Designing a minibinder for ribonuclease P protein subunit p20

The target is subunit p20 of ribonuclease P, the enzyme that trims precursor tRNAs, here from Spirurina nematodes. Its sequence, possibly a single domain, is: MSAAAARTTVHIDEVEYELKKRLPPKFPKTKNDIYITRNTSLEGQKARIQKLLDEKFDEVVLHGLGAAVSRTINLALQLQRRLADTVKLDVRTSSVMVTDDLFPLYDEVDFATRNRSISAVHILISRRTHP

The site spans a helix and the strands beside it. The 94-residue helical binder starts as: SEEEEDEEEEEELIEELLKVVKSRSTLKSVAKILGDLIDEDSSAELERKAETGEPREVLSEIVRSAFRREDRKDGAPELLRNVAELFLAITDSQ

Structure prediction before any mutation:
């Protein structure tokens, strides 16, 4: 493998890199898919989600990636406590591939990238009033 | 003292999860979800162990794995309790 073709890994030198994370892939944009970040206002999302369930959808899906996983679970539980037996929950997990850029700290090494997976949780919140 | 506190907290979390796991199907689901969220590389092995293993033993392995991850150790109790509550909410509809 040529040096140019091997730029995706660092395996010759134990050279320090400055790591910069790329944004995760964009997700599908349906109105009932709610993507939670570390900075998402939980009170704002509770109000939004309740409105969606009251007016337009029988279900919504919360998506949380990496650092947002626990916050996403917490939001789902807060909604379940508020909506009680009018909703039911279901949970799934997945892996999302993300890329880090590795900027060399020394002239002897080239730029590299690293792929890694992060955990994701997907929580379905649906109304029990369906026949 | 720190070891005693961790072991006591681990046991409390195992008991919380045991309260939710009332079937083989639930044990497999919990093992998959927590395996994926804690250590994706071992999630398939945990799910496989959940097919035939004793629930306490499987859950103990999951909880210990969460506490071993230095990058996730501080968040492990919250995640484990949140997942236990999530499965309680899912299963209460029976």

The target's helix includes I73, L77 and R81, and its strands include V87 to S95 and I118 to I123. All structures and outcomes here come from computed predictions of the interface, not from measurements. Each variant is compared with the baseline, the best design so far. Swaps are always in the binder.

1. Q: What happens with N82→K and L86→S in helix 5? A: Predicted binding is greatly reduced. In the baseline, N82 rests on the target's L77, and L86 fits against its I73, L77 and I123. The variant cannot be placed confidently. Serine is probably too small and polar for that greasy patch, though the lysine may share the blame.

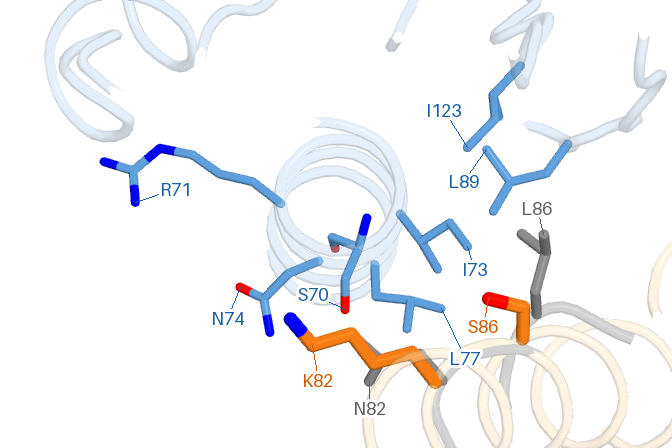
L86→S and N82→K overlaid on the baseline pose near the target's I73, L77 and I123, with old side chains gray, new ones orange and target residues blue. Here and below, any dashes link polar atoms that lie close in one sampled model; only those that persist from model to model count as bonds in the text.

2. Q: How do L79→A and A89→V, both in helix 5, fare? A: They come out behind in the prediction. Shortening L79 loses a faint touch on the target's I73 and keeps one on S70. Valine presses on the target's Q80 and L89, which alanine only grazes, so closer contact does not guarantee a gain.

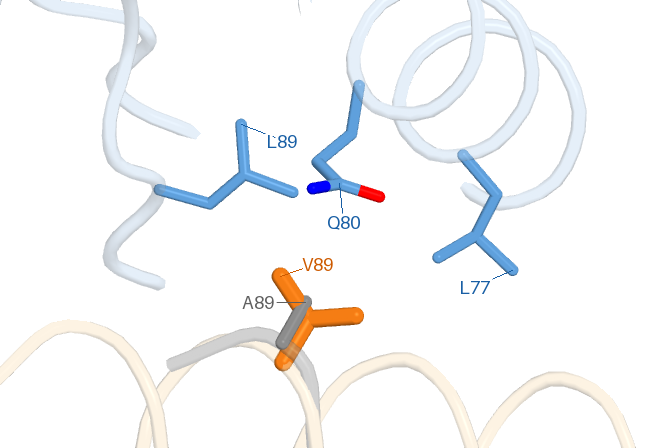
A89→V beside the target's L77, Q80 and L89.

3. Q: What about S25→K, D36→A and L37→M in helix 2? A: Predicted binding is reduced. Position 25 stays off the target, and position 36 still brushes its S119. M37 newly reaches the target's V69 and S70, and the binder's K32 gains contact with S119. These contacts do not explain the decline.

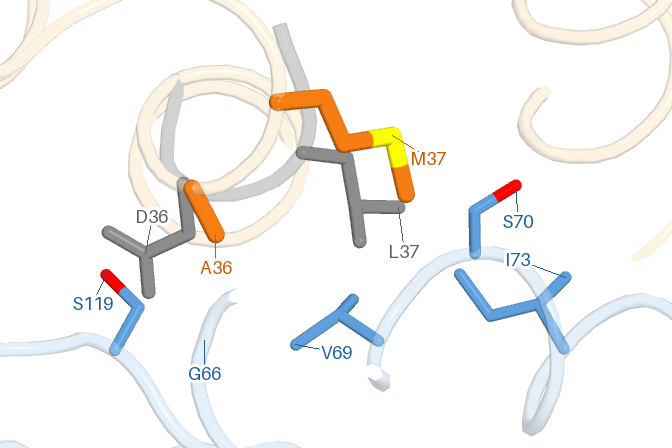
L37→M and D36→A near the target's V69, S70 and S119, with the old binder laid onto the new pose.

4. Q: Suppose we combine I33→Q in helix 2, E40→L in helix 3 and E85→F in helix 5? A: The variant falls far behind in the prediction, with no reliable pose. In the baseline, I33 leans on the target's T93, E40 skims S117, and E85 lies against L77 while forming a salt bridge with R81. Losing that charge pair or the nonpolar I33 could each be costly.

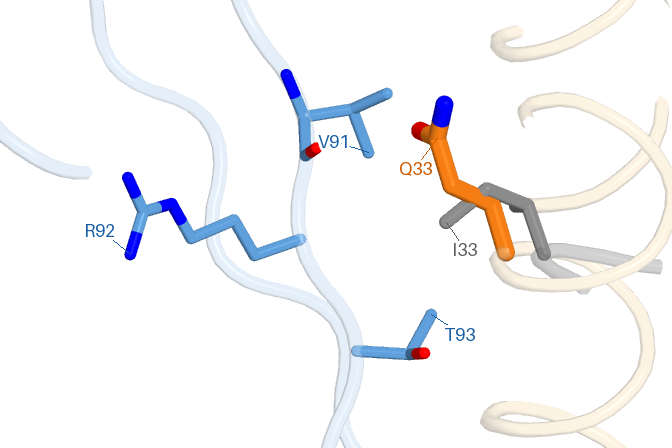
I33→Q overlaid on the baseline pose by the target's V91, R92 and T93.

5. Q: What follows from E40→K in helix 3, with L86→R and S93→V in helix 5? A: Predicted binding drops sharply, and the placement is uncertain. The binder's E40 and S93 only graze the target's S117 and R128, making L86 the likeliest culprit. Arginine would bring a charge into a hydrophobic patch that seems unsuited to serine as well.

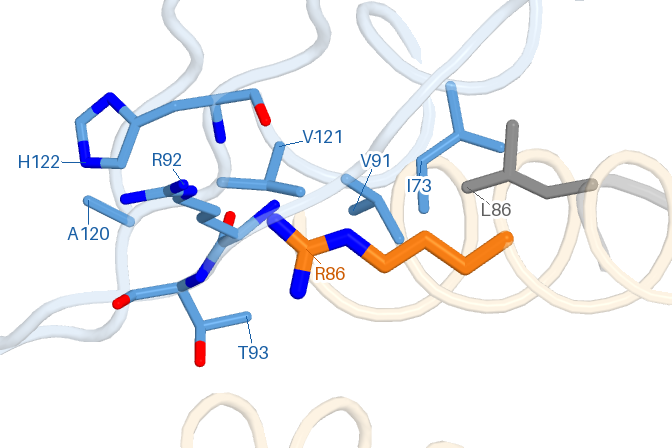
L86→R overlaid on the baseline pose near the target's I73, V91 and V121.

6. Q: How does helix 5 take N82→P and I90→M? A: This pair comes out behind in the prediction. Methionine keeps isoleucine's contacts with the target's L89, D90 and V91. Proline trades a firm contact with the target's L77 for light touches on I73, N74 and L77. It also lacks the backbone NH that helices rely on, which may contribute.

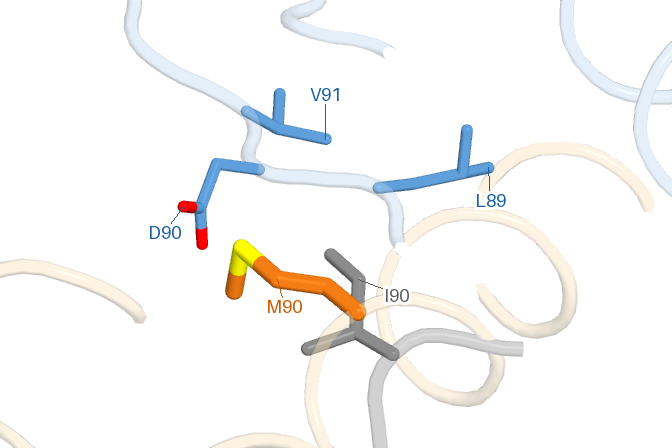
I90→M against the target's L89, D90 and V91.

7. Q: What do S29→M and L37→M in helix 2 do alongside E40→D in helix 3? A: Predicted binding is improved, and all three swaps enter the baseline. S29 has no lasting contact, whereas M29 lies along the target's V91, R92 and T93. Position 37 stays clear of the target, and D40 gives up a slight touch on S117. A flexible, nonpolar chain covering the strand is a plausible source of the gain, though it is not tested alone.

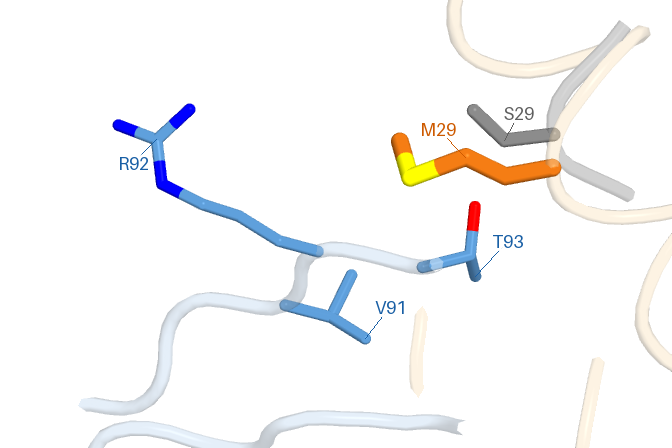
S29→M along the target's V91, R92 and T93, with the old binder laid onto the new pose.

8. Q: What comes of N82→E and A89→Y in helix 5? A: Predicted binding is much reduced, and no dependable pose emerges. N82 sits on the target's L77, while the binder's A89 just reaches Q80 and L89. Both replacements are larger, so crowding is a possible cause.

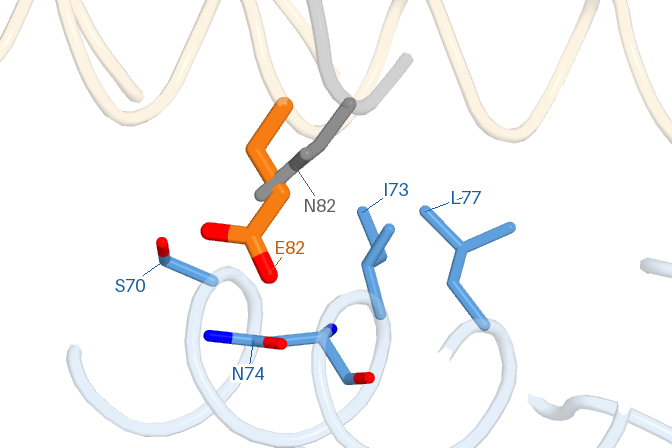
N82→E overlaid on the baseline pose by the target's I73, N74 and L77.

9. Q: And D36→W in helix 2 with V83→A in helix 5? A: These land far behind in the prediction, without a trustworthy pose. In the current baseline, D36 touches the target's S119 and hydrogen-bonds to its backbone. Bulky tryptophan cannot accept a hydrogen bond as aspartate does. V83 only brushes the target's I73, but may help support the binder's fold.

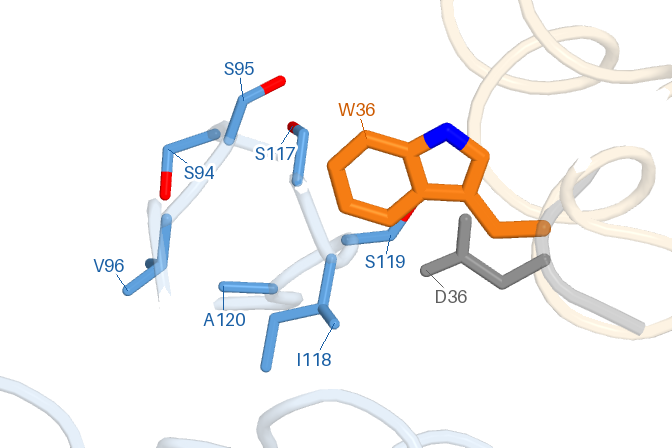
D36→W overlaid on the baseline pose near the target's S117, I118 and S119.

10. Q: Where do K32→E in helix 2, plus E85→T and S93→A in helix 5, leave us? A: Predicted binding falls steeply, and the pose is unresolved. The baseline's K32 contacts the target's T93 and S94 and hydrogen-bonds with S95 and S119. The binder's E85 pairs with R81, and its S93 has a backbone hydrogen bond to R128. Reversing the charge at 32 and removing the salt bridge are both plausible causes.

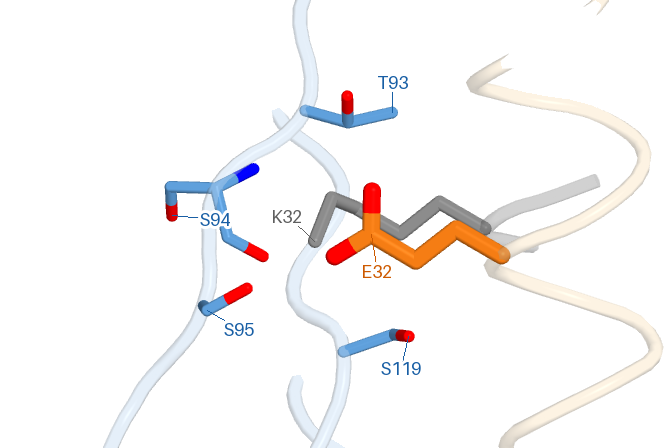
K32→E overlaid on the baseline pose by the target's T93, S94, S95 and S119.

11. Q: What is the effect of M29→Y and D36→N in helix 2? A: The variant comes out well behind in the prediction and has no confident placement. A rigid ring may follow the target's V91 to T93 less readily than methionine does. Asparagine keeps aspartate's size but drops its charge, possibly weakening the hydrogen bond to the target's S119 backbone.

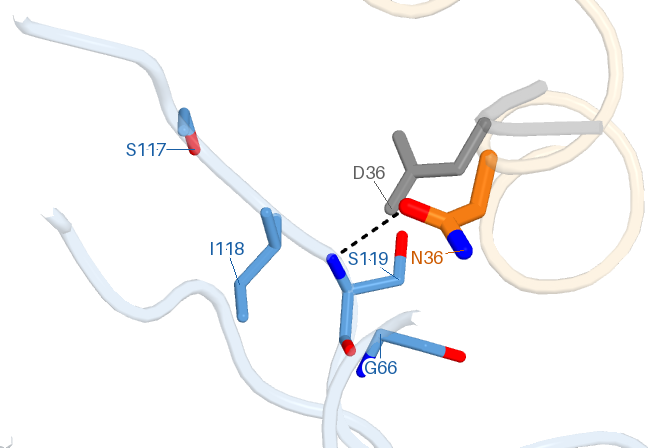
D36→N near the target's S117, I118 and S119.

12. Q: How about L79→K and A89→P in helix 5? A: Predicted binding is heavily reduced, with no credible pose. L79 now rests on the target's S70, and lysine would put a charge there. Proline replaces an alanine that lightly meets the target's Q80 and L89, and may distort the helix.

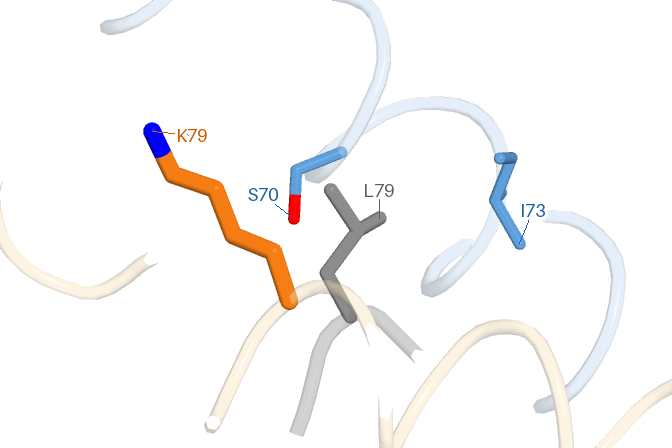
L79→K overlaid on the baseline pose beside the target's S70 and I73.

13. Q: What if K32→E in helix 2 joins L79→A and A89→H in helix 5? A: The prediction puts this variant far behind, its position uncertain. The swaps disturb K32's network around the target's S95, shorten the side chain touching S70, and add bulk near Q80. Both variants carrying E32 do badly, but neither isolates it.

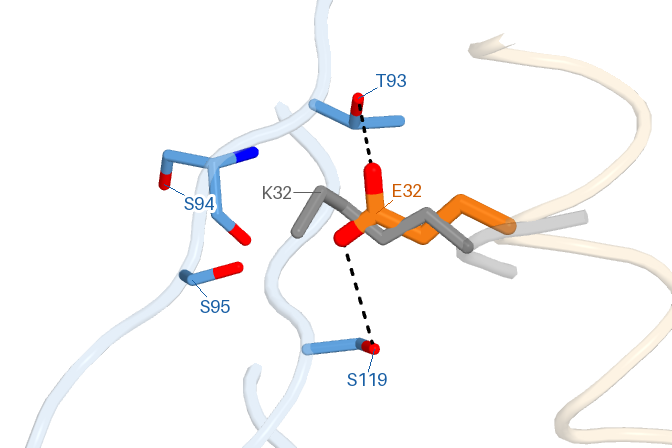
K32→E near the target's T93, S94, S95 and S119.

14. Q: What results from K32→H in helix 2 and N82→D in helix 5? A: This variant comes out ahead in the prediction and becomes the baseline. H32 keeps lysine's contacts, adds a hydrogen bond to the target's S94 backbone and settles against S119. A ring that can donate and accept hydrogen bonds seems suited to these serines. D82, similar in size to asparagine, still rests on the target's L77. Either swap could contribute.

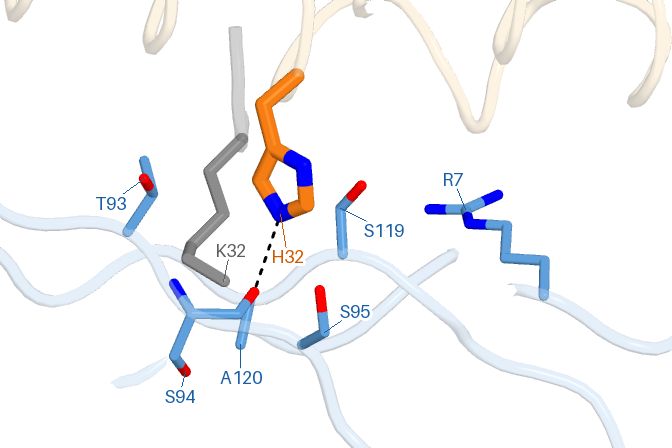
K32→H among the target's T93, S94, S95 and S119.

15. Q: What do we get from A44→E in helix 3, with D82→N and A89→I in helix 5? A: Predicted binding is reduced. Position 44 stays off the target, and position 82 keeps its contact with L77. Isoleucine presses on the target's Q80 and L89, while the binder's S93 loses contact with K88. Extra bulk may nudge the helix end away, although undoing D82 could also matter.

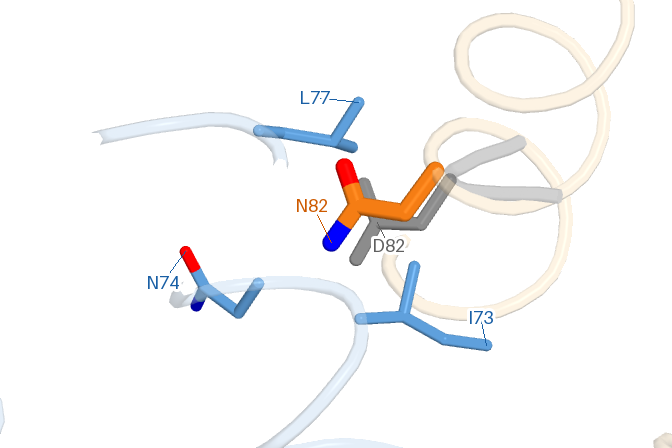
D82→N beside the target's I73, N74 and L77.

16. Q: How do E2→L in helix 1 and I90→H in helix 5 compare with the baseline? A: They trail far behind in the prediction. Position 2 makes no lasting contact either way. Of I90's partners on the target, L89, D90 and V91, histidine keeps only D90. The binder shifts, H32 loses its hydrogen bond to the target's S95, and D36 loses its hold on I118 and the S119 backbone. A polar ring probably suits this nonpolar spot poorly.

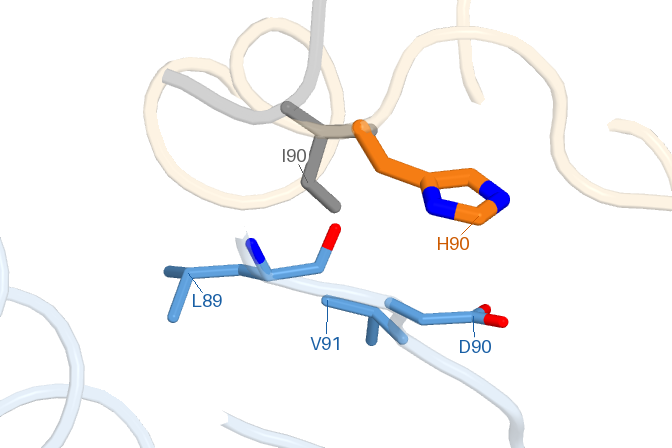
I90→H by the target's L89, D90 and V91.

17. Q: What happens when A44→E in helix 3 accompanies L79→N in helix 5? A: Predicted binding is greatly reduced, leaving no reliable pose. A44 has no steady contact, whereas L79 lies on the target's S70. Every variant replacing L79 so far falls behind, suggesting that its nonpolar bulk supports the interface or the fold.

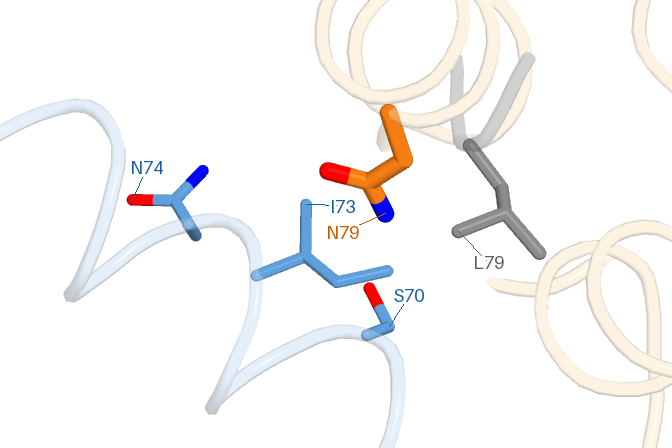
L79→N near the target's S70, I73 and N74.

18. Q: And A44→E in helix 3 with I90→H in helix 5? A: The pair comes out far behind in the prediction. E44 gains a salt bridge with the target's R114, but H90 retains only V91 and the pose moves. The binder's M29 leaves V91, and H32 loses S94 and its hydrogen bond to S95. Both H90 variants disrupt helix 2's contacts, suggesting that I90 helps seat the whole binder.

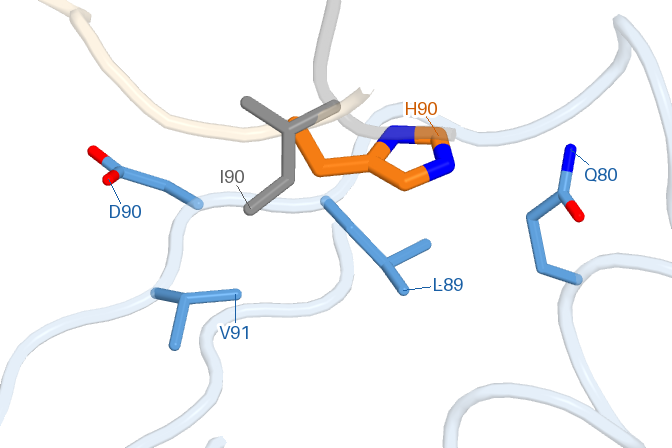
I90→H near the target's Q80, L89, D90 and V91.

The best design is variant 14, which carries S29→M, K32→H, L37→M, E40→D and N82→D. Its interface is confidently modelled, and it comes out ahead of the start in the prediction: SEEEEDEEEEEELIEELLKVVKSRSTLKMVAHILGDMIDDDSSAELERKAETGEPREVLSEIVRSAFRREDRKDGAPELLRDVAELFLAITDSQ

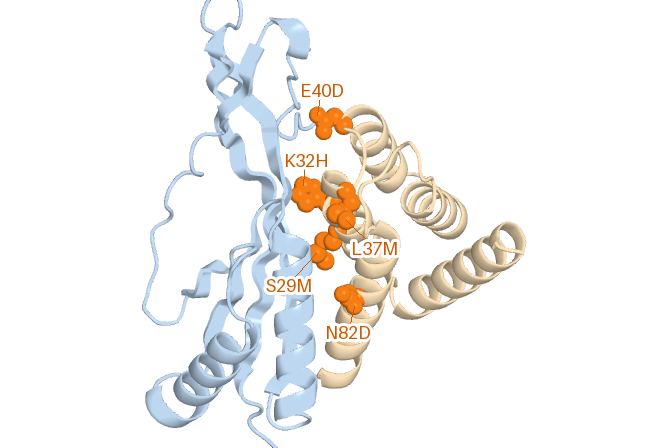
The final complex, with the target pale blue, the binder pale orange and side chains that differ from the start as orange spheres.

What does this target want? Since the swaps come in groups, preferences at single positions are inferences. In helix 5, the predictions favor nonpolar L86, F87 and I90 over the target's patch of I73, L77, L89 and V91. Around them, they favor L79 on the target's S70, a short polar D82 on L77, acidic E85 opposite R81, a small A89, and S93 hydrogen-bonding to the L89 backbone.

In helix 2, they favor flexible M29 and nonpolar I33 against the target's V91 to T93 stretch, with H32 and D36 supplying hydrogen bonds to S94, S95 and S119. They disfavor polar or charged side chains at 79, 86 and 90, glutamate at 32, loss of the acids at 36 and 85, added bulk at 89, and proline within helix 5.